A phenylalanine on a strand of the putative pre-16S rRNA nuclease from Synergistales offered its ring to a 63-residue helical minibinder, beside a helical surface of mixed nonpolar and polar side chains. Nothing was measured experimentally: all structures and binding effects were computational predictions.

Target sequence: MKRIIALDLGTVRIGVAVTDPLGTFAQGIECWDAASGWMGKLGELMAQYGTDRLLLGLPRKEDGTEGEMAAKVRETAGRIAKRYPQVQIRFWDERYTSRVAQSAMIEGDLSRRKRKGKVDQIAASLILQNFIDAGGAEGFR

Starting binder: PLTPAEALRLLKELAIIVYILEGVEALDDSPEIQAVIDAIGDPEAERKYYAWRDGWKAWLRSQ

Computed backbone of the complex, before any changes:
């Protein structure tokens, strides 16, 4: 089964996760600077894992509507598809991350500096794990 | 009250957070995860969570 790469597209940092070879577990693997040449890193990662399956988190408002942040995600998806025409892009609604998980990230005993990059990896991992648990992988060609 | 599927999802989400913040060994004895298991009180979700967690730990350690 082809792997799935998930991106949590933040304005400052991009969290990155990938599935295991069987598509059962999501693993956070890196965090990229949004101002860097991350588009090239994405291409390298797709080649490394032999996949064109890409999942993007979609930050919807609590009422289910899309705002400016979701519009930026969709614009970025268009740029990825233009650069890598073979890529298959799916979206996952970020509202499905539980409030308890969000609270655990906030209420943890670790300092904020220890968490640099890890919060973004967590977000990407949760997006990807929830997507594969919901059967989302079946939507890729 | 949570359905068994919602409880399982919550436990998996917490496990992912614990792993990324503390490493794979913390999954064996996380007080945070245990507190949620106890609060949910759903034996089916708990059983499925441990099965998933053990498979995940085995894969992580084989990397």

Binder helix 1 lay along the target's Ala101, Met105, Ile122 and Leu126, while helix 4 covered that phenylalanine, Phe25.

The first variant combined E13F, I17N and E22W in helix 1. Binder Glu13 had hydrogen-bonded to target Ser98 and Asn130, Ile17 had rested against target Ala101, Met105 and Ile122, and Glu22 had no steady partner. Predicted affinity fell sharply. The binder could not be placed reliably, perhaps because polar and nonpolar roles had been reversed.

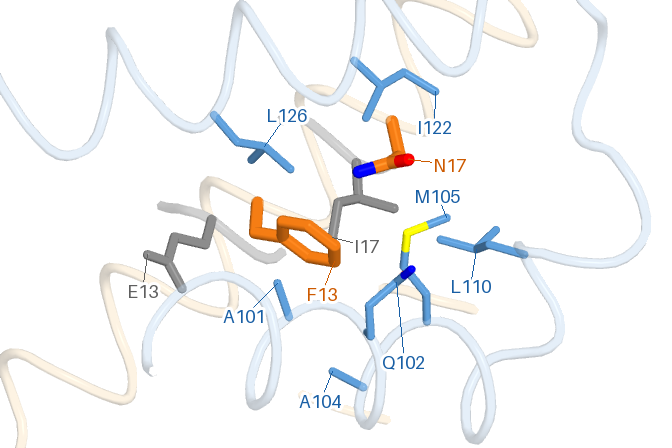
E13F and I17N near target Ala101, Met105 and Ile122, with old side chains gray, new ones orange and target residues blue. Only one of the repeated predictions is pictured each time, with dashes for its possible hydrogen bonds; the description keeps to bonds found in a majority of the models.

I17W, I20L and W59M came next. Binder Ile17 had touched target Ala101, Met105 and Ile122; Ile20, target Lys118, Gln121 and Ile122; and Trp59 in helix 4, target Asp20, Pro21, Phe25 and Gln27. The variant underperformed in silico. Trp17 traded target Ala101 for Gln102, Leu20 lost Lys118, and Met59 lost Pro21 and Gln27. Contacts gained elsewhere on helix 1 apparently did not compensate.

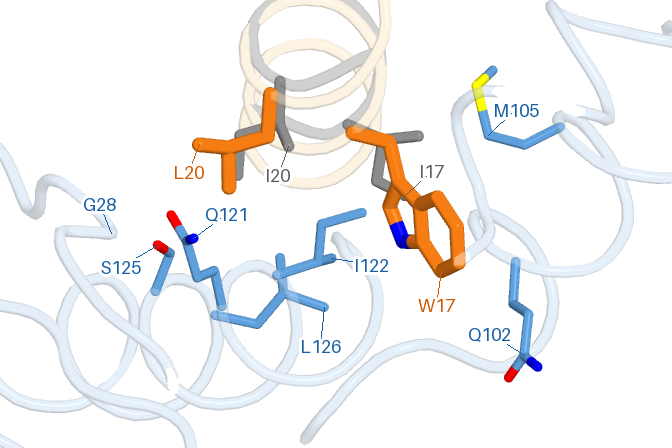
I17W and I20L beside target Gln102, Met105, Gln121 and Ile122.

I16K, I17R and W52R replaced binder Ile16, which had touched target Leu126 and Gln129, its neighbor Ile17, and Trp52, which had met target Phe25 and Gln129. Together they were expected to hurt greatly. No dependable binding mode emerged, plausibly because burying positive charges against nonpolar surface is costly.

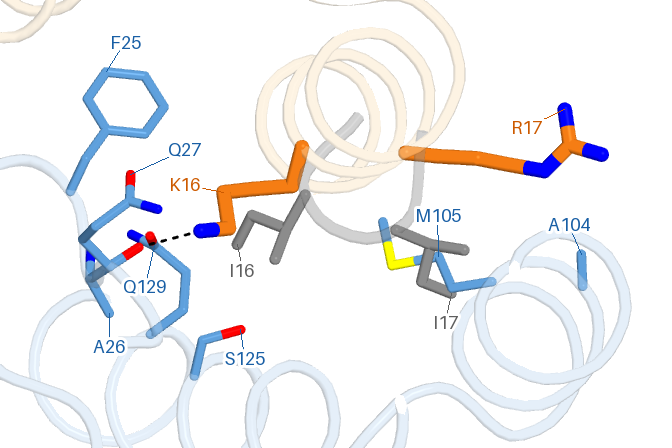
I16K and I17R with target Phe25, Met105 and Gln129.

R9A, I17M and L21R altered binder Ile17 along with Arg9, which had lain against target Asn130, and Leu21, which had reached target Leu110, Lys118 and Ile122. Predicted affinity fell steeply. The binder's position was uncertain, leaving no contacts to explain the loss.

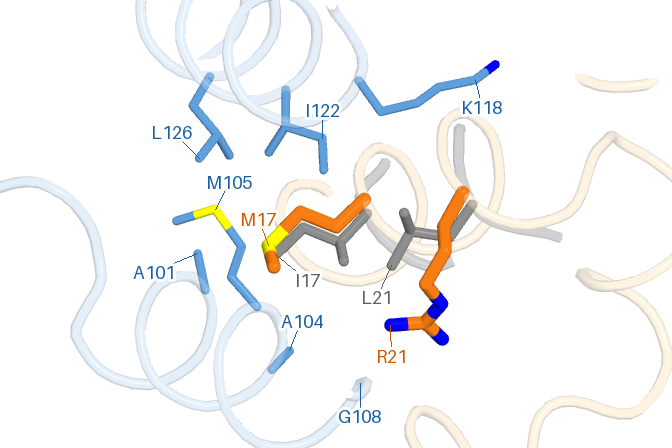
I17M and L21R near target Met105, Lys118 and Ile122.

I17L alone changed the shape of the binder side chain between target Ala101, Met105 and Ile122. It underperformed the start by a wide margin in silico. Leu17 kept Ala101 and Ile122 but lost Met105. Leucine matches isoleucine in size and branches one carbon farther out, so the site seemed to select for shape as well as hydrophobicity.

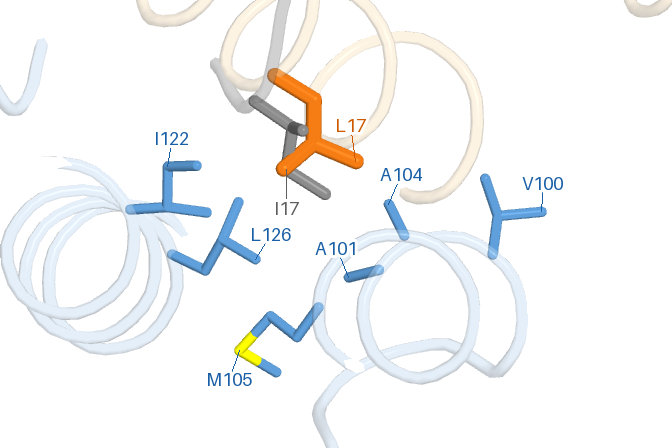
I17L among target Ala101, Met105 and Ile122.

W59Y exchanged the binder indole that had covered target Asp20, Pro21, Phe25 and Gln27 for a phenol. Predicted affinity rose, and this became the running best. Tyr59 kept all but Gln27 and hydrogen-bonded to target Arg3, while binder Arg9 gained a bond to the backbone of target Tyr96. A ring with a polar tip probably suited this partly charged patch.

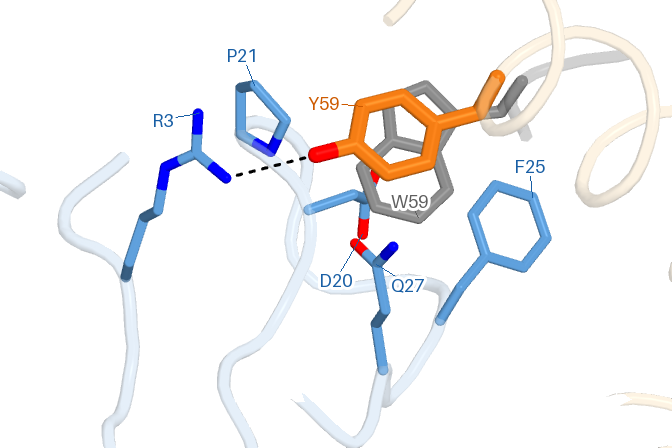
W59Y beside target Arg3, Asp20, Pro21 and Phe25.

On that background, R9L, E13Y and I17F replaced the binder's hydrogen-bond partners for target Tyr96, Ser98 and Asn130, and the isoleucine against target Met105. Predicted affinity fell far below the running best. Leu9 merely touched Tyr96, Tyr13 bonded to target Thr97, Leu126 and Asn130 but not Ser98, and Phe17 spread onto target Leu110 and Leu126. Binder Tyr59 lost target Arg3, suggesting that the bulky rings had shifted the whole binder.

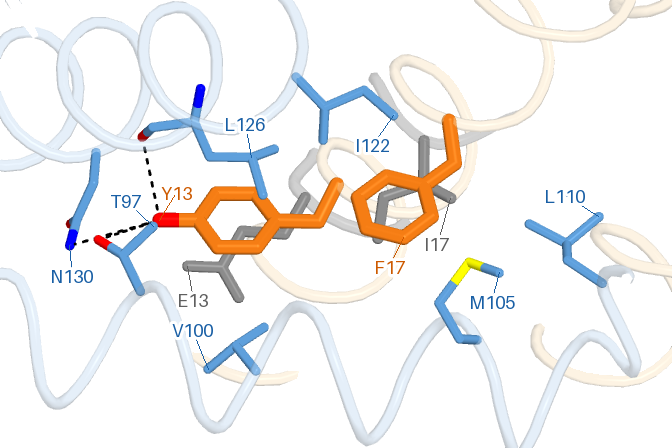
E13Y and I17F with target Thr97, Met105, Leu126 and Asn130.

E13N, I17F and W52H spanned both binding helices, where Glu13 had held target Ser98 and Asn130, Ile17 target Ala101 and Met105, and Trp52 target Phe25 and Gln129. The combination was expected to hurt severely. Of those contacts, only the one to Phe25 survived, through His52. Asn13 touched just target Leu126 and Phe17 moved toward target Gln102, so the damage may have been shared.

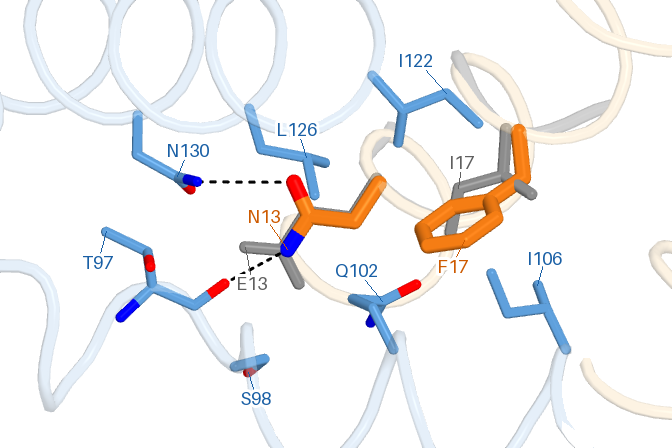
E13N and I17F near target Ser98, Gln102, Ile122 and Leu126.

V36A trimmed a valine in binder helix 3 that had no persistent target contact. Predicted affinity was essentially unchanged, and the substitution was not kept. Ala36 also stayed clear of the target, which likely explained the indifference.

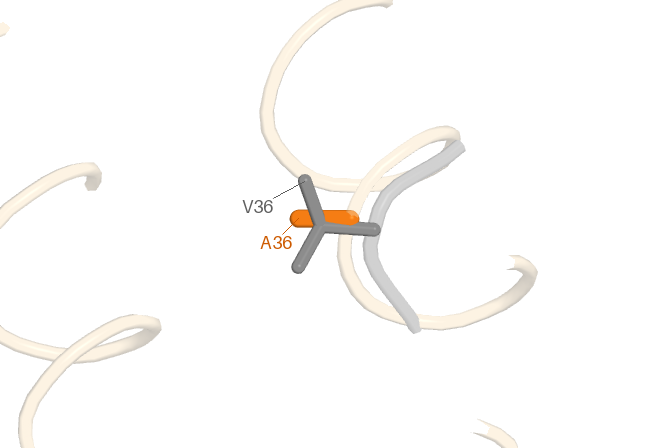
V36A, with no target residue close enough to be drawn.

W52T put a small polar residue where binder Trp52 had leaned on target Phe25 and Gln129. In silico it underperformed badly. Thr52 only grazed Phe25, and binder Tyr59 lost that ring as binder Lys12 and Ile16 moved onto it. The broad indole seemed necessary to seat helix 4.

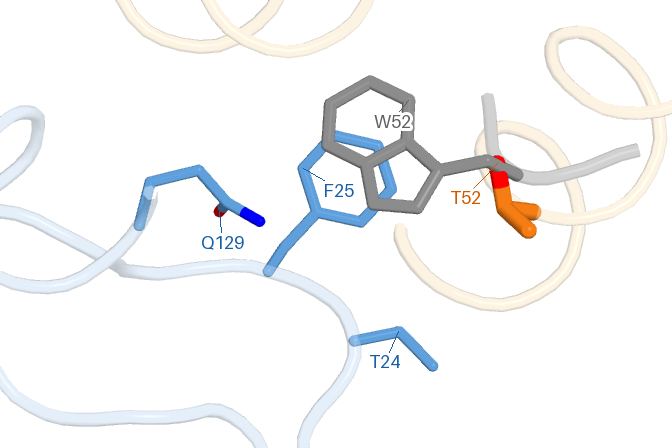
W52T beside target Thr24, Phe25 and Gln129.

E22Y replaced binder Glu22, which in the running best formed a salt bridge with target Arg112. Predicted affinity held about level, and the running best stood. Tyr22 found no lasting partner, so the bridge had probably contributed little.

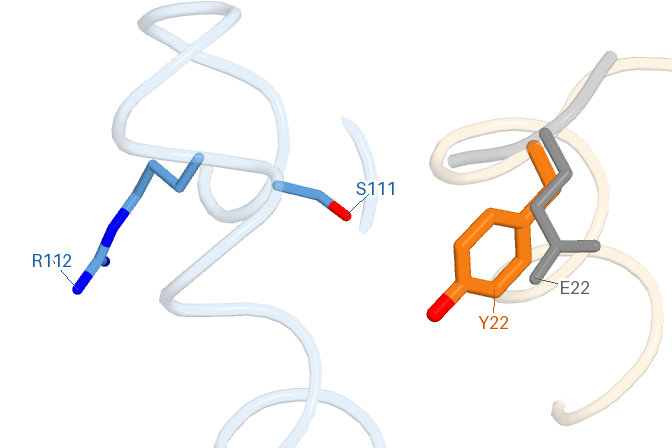
E22Y near target Ser111 and Arg112.

E13N by itself shortened and neutralized the binder side chain bonded to target Ser98 and Asn130. Predicted affinity fell. Asn13 retained only target Leu126, and binder Arg9 lost its bond to target Tyr96. Asparagine was likely too short to reach the polar partners.

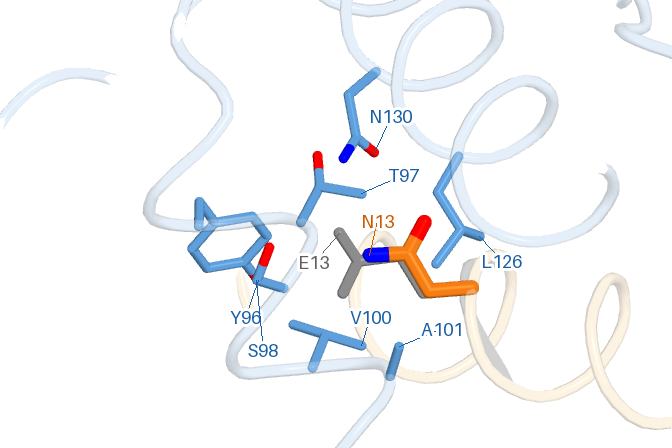
E13N with target Tyr96, Ser98, Leu126 and Asn130.

D38R, D42N and W56Y arrived together. Binder Asp38 in helix 3 and Asp42 in a loop had no regular target contacts, whereas Trp56 in helix 4 had touched target Phe25. This variant outperformed the running best in silico, and all three substitutions were carried forward. Tyr56 kept Phe25 and hydrogen-bonded to the backbone of target Ala26, and binder Tyr59 reached target Gln27. The new bond was a plausible cause, although charge effects from the noncontacting Arg38 and Asn42 could not be excluded.

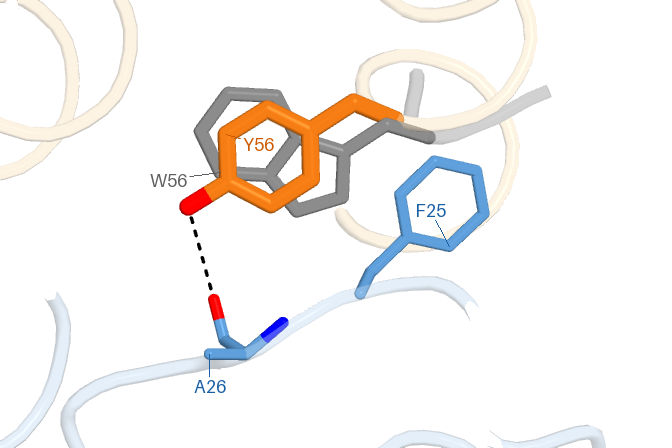
W56Y beside target Phe25 and Ala26.

Y59W restored tryptophan where binder Tyr59 had bonded to target Arg3 and Gln27 and covered Asp20, Pro21 and Phe25. The reversal was expected to hurt. Trp59 touched only Asp20 and Phe25, and binder Tyr56 lost its bond to target Ala26, hinting that the tyrosines fitted best as a pair.

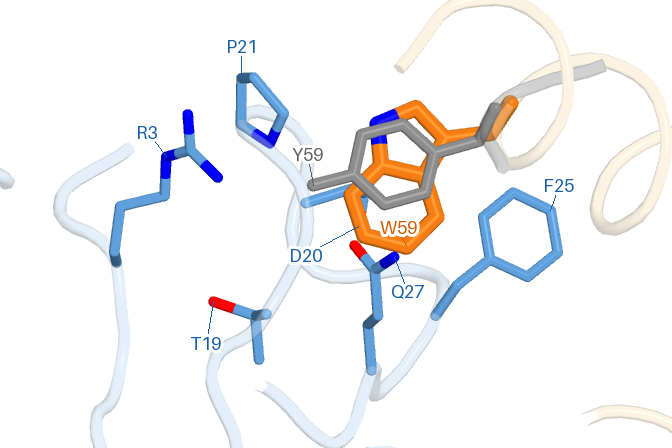
Y59W near target Arg3, Asp20, Phe25 and Gln27.

I17V, E22Y and Y50R followed. Binder Ile17 had contacted target Ala101, Met105 and Ile122, Glu22 had only brushed target Leu110, and Tyr50 in helix 4 had no stable partner. Predicted affinity rose, making this the running best. Val17 held Met105 and Ile122 without Ala101, while Tyr22 and Arg50 stayed off the target. Valine may have preserved isoleucine's beta-branched fit with less bulk, but its effect was not isolated, and the contacts did not explain the gain.

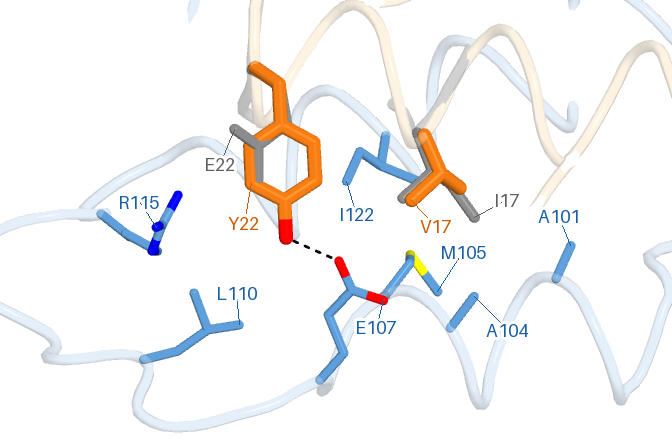
I17V and E22Y with target Ala101, Met105, Leu110 and Ile122.

L10Y, E13H and Y22H changed binder Leu10, which had touched target Val100, Glu13, still bonded to target Ser98 and Asn130, and the unengaged Tyr22. The result was a near tie in silico, and none was retained. His13 lost Ser98 but kept target Leu126 and the Asn130 bond, while Tyr10 and His22 made no steady contact. Histidine perhaps covered enough of glutamate's role, as asparagine had not.

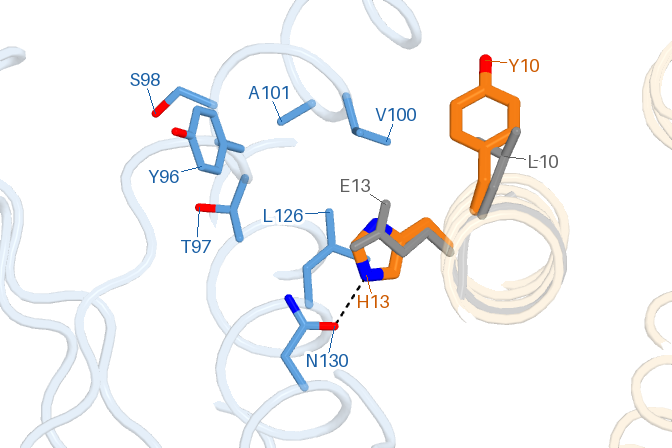
E13H and L10Y near target Ser98, Val100, Leu126 and Asn130.

P1Q, A51D and Y59W altered binder Pro1 and Ala51, neither engaged with the target, and Tyr59, which had bonded to target Arg3 and touched Gln27. Predicted affinity fell. Gln1 and Asp51 found no partners, Trp59 lost Arg3 and Gln27, and binder Tyr56 again lost target Ala26. The resemblance to the lone reversal pointed to Y59W as the likely cause.

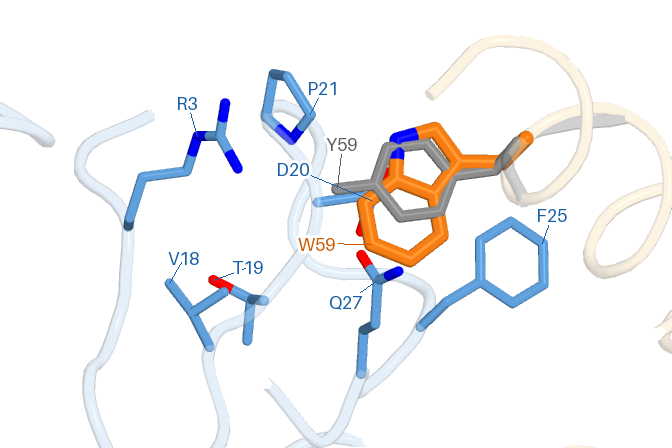
Y59W beside target Arg3, Pro21, Phe25 and Gln27.

The overall best design carried I17V, E22Y, D38R, D42N, Y50R, W56Y and W59Y. It far outperformed the start in silico, with a confidently modelled interface.

Final binder: PLTPAEALRLLKELAIVVYILYGVEALDDSPEIQAVIRAIGNPEAERKYRAWRDGYKAYLRSQ

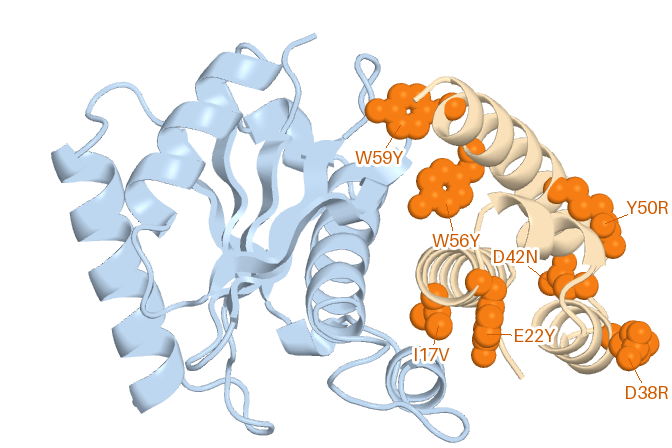
The whole final complex, with the target pale blue, the binder pale orange and side chains that differ from the start as orange spheres.

Around target Phe25, the predictions favored an aromatic face on binder helix 4: tryptophan at 52 for broad packing, and tyrosines at 56 and 59 that also hydrogen-bonded to the target's Ala26 backbone and Arg3. On helix 1 they favored nonpolar Ile16, Ile20 and Leu21, with a compact, beta-branched valine or isoleucine at 17 against target Met105 and Ile122. Binder position 13 did best with a polar side chain reaching target Asn130, either glutamate or, in one combination, histidine. Positions 22 and 36 tolerated change.

The predictions disfavored leucine at binder position 17, asparagine at 13, threonine at 52 and tryptophan at 59, each tested alone. Combinations that placed large rings at 17, or positive charges on the binder's nonpolar face, also lowered predicted affinity.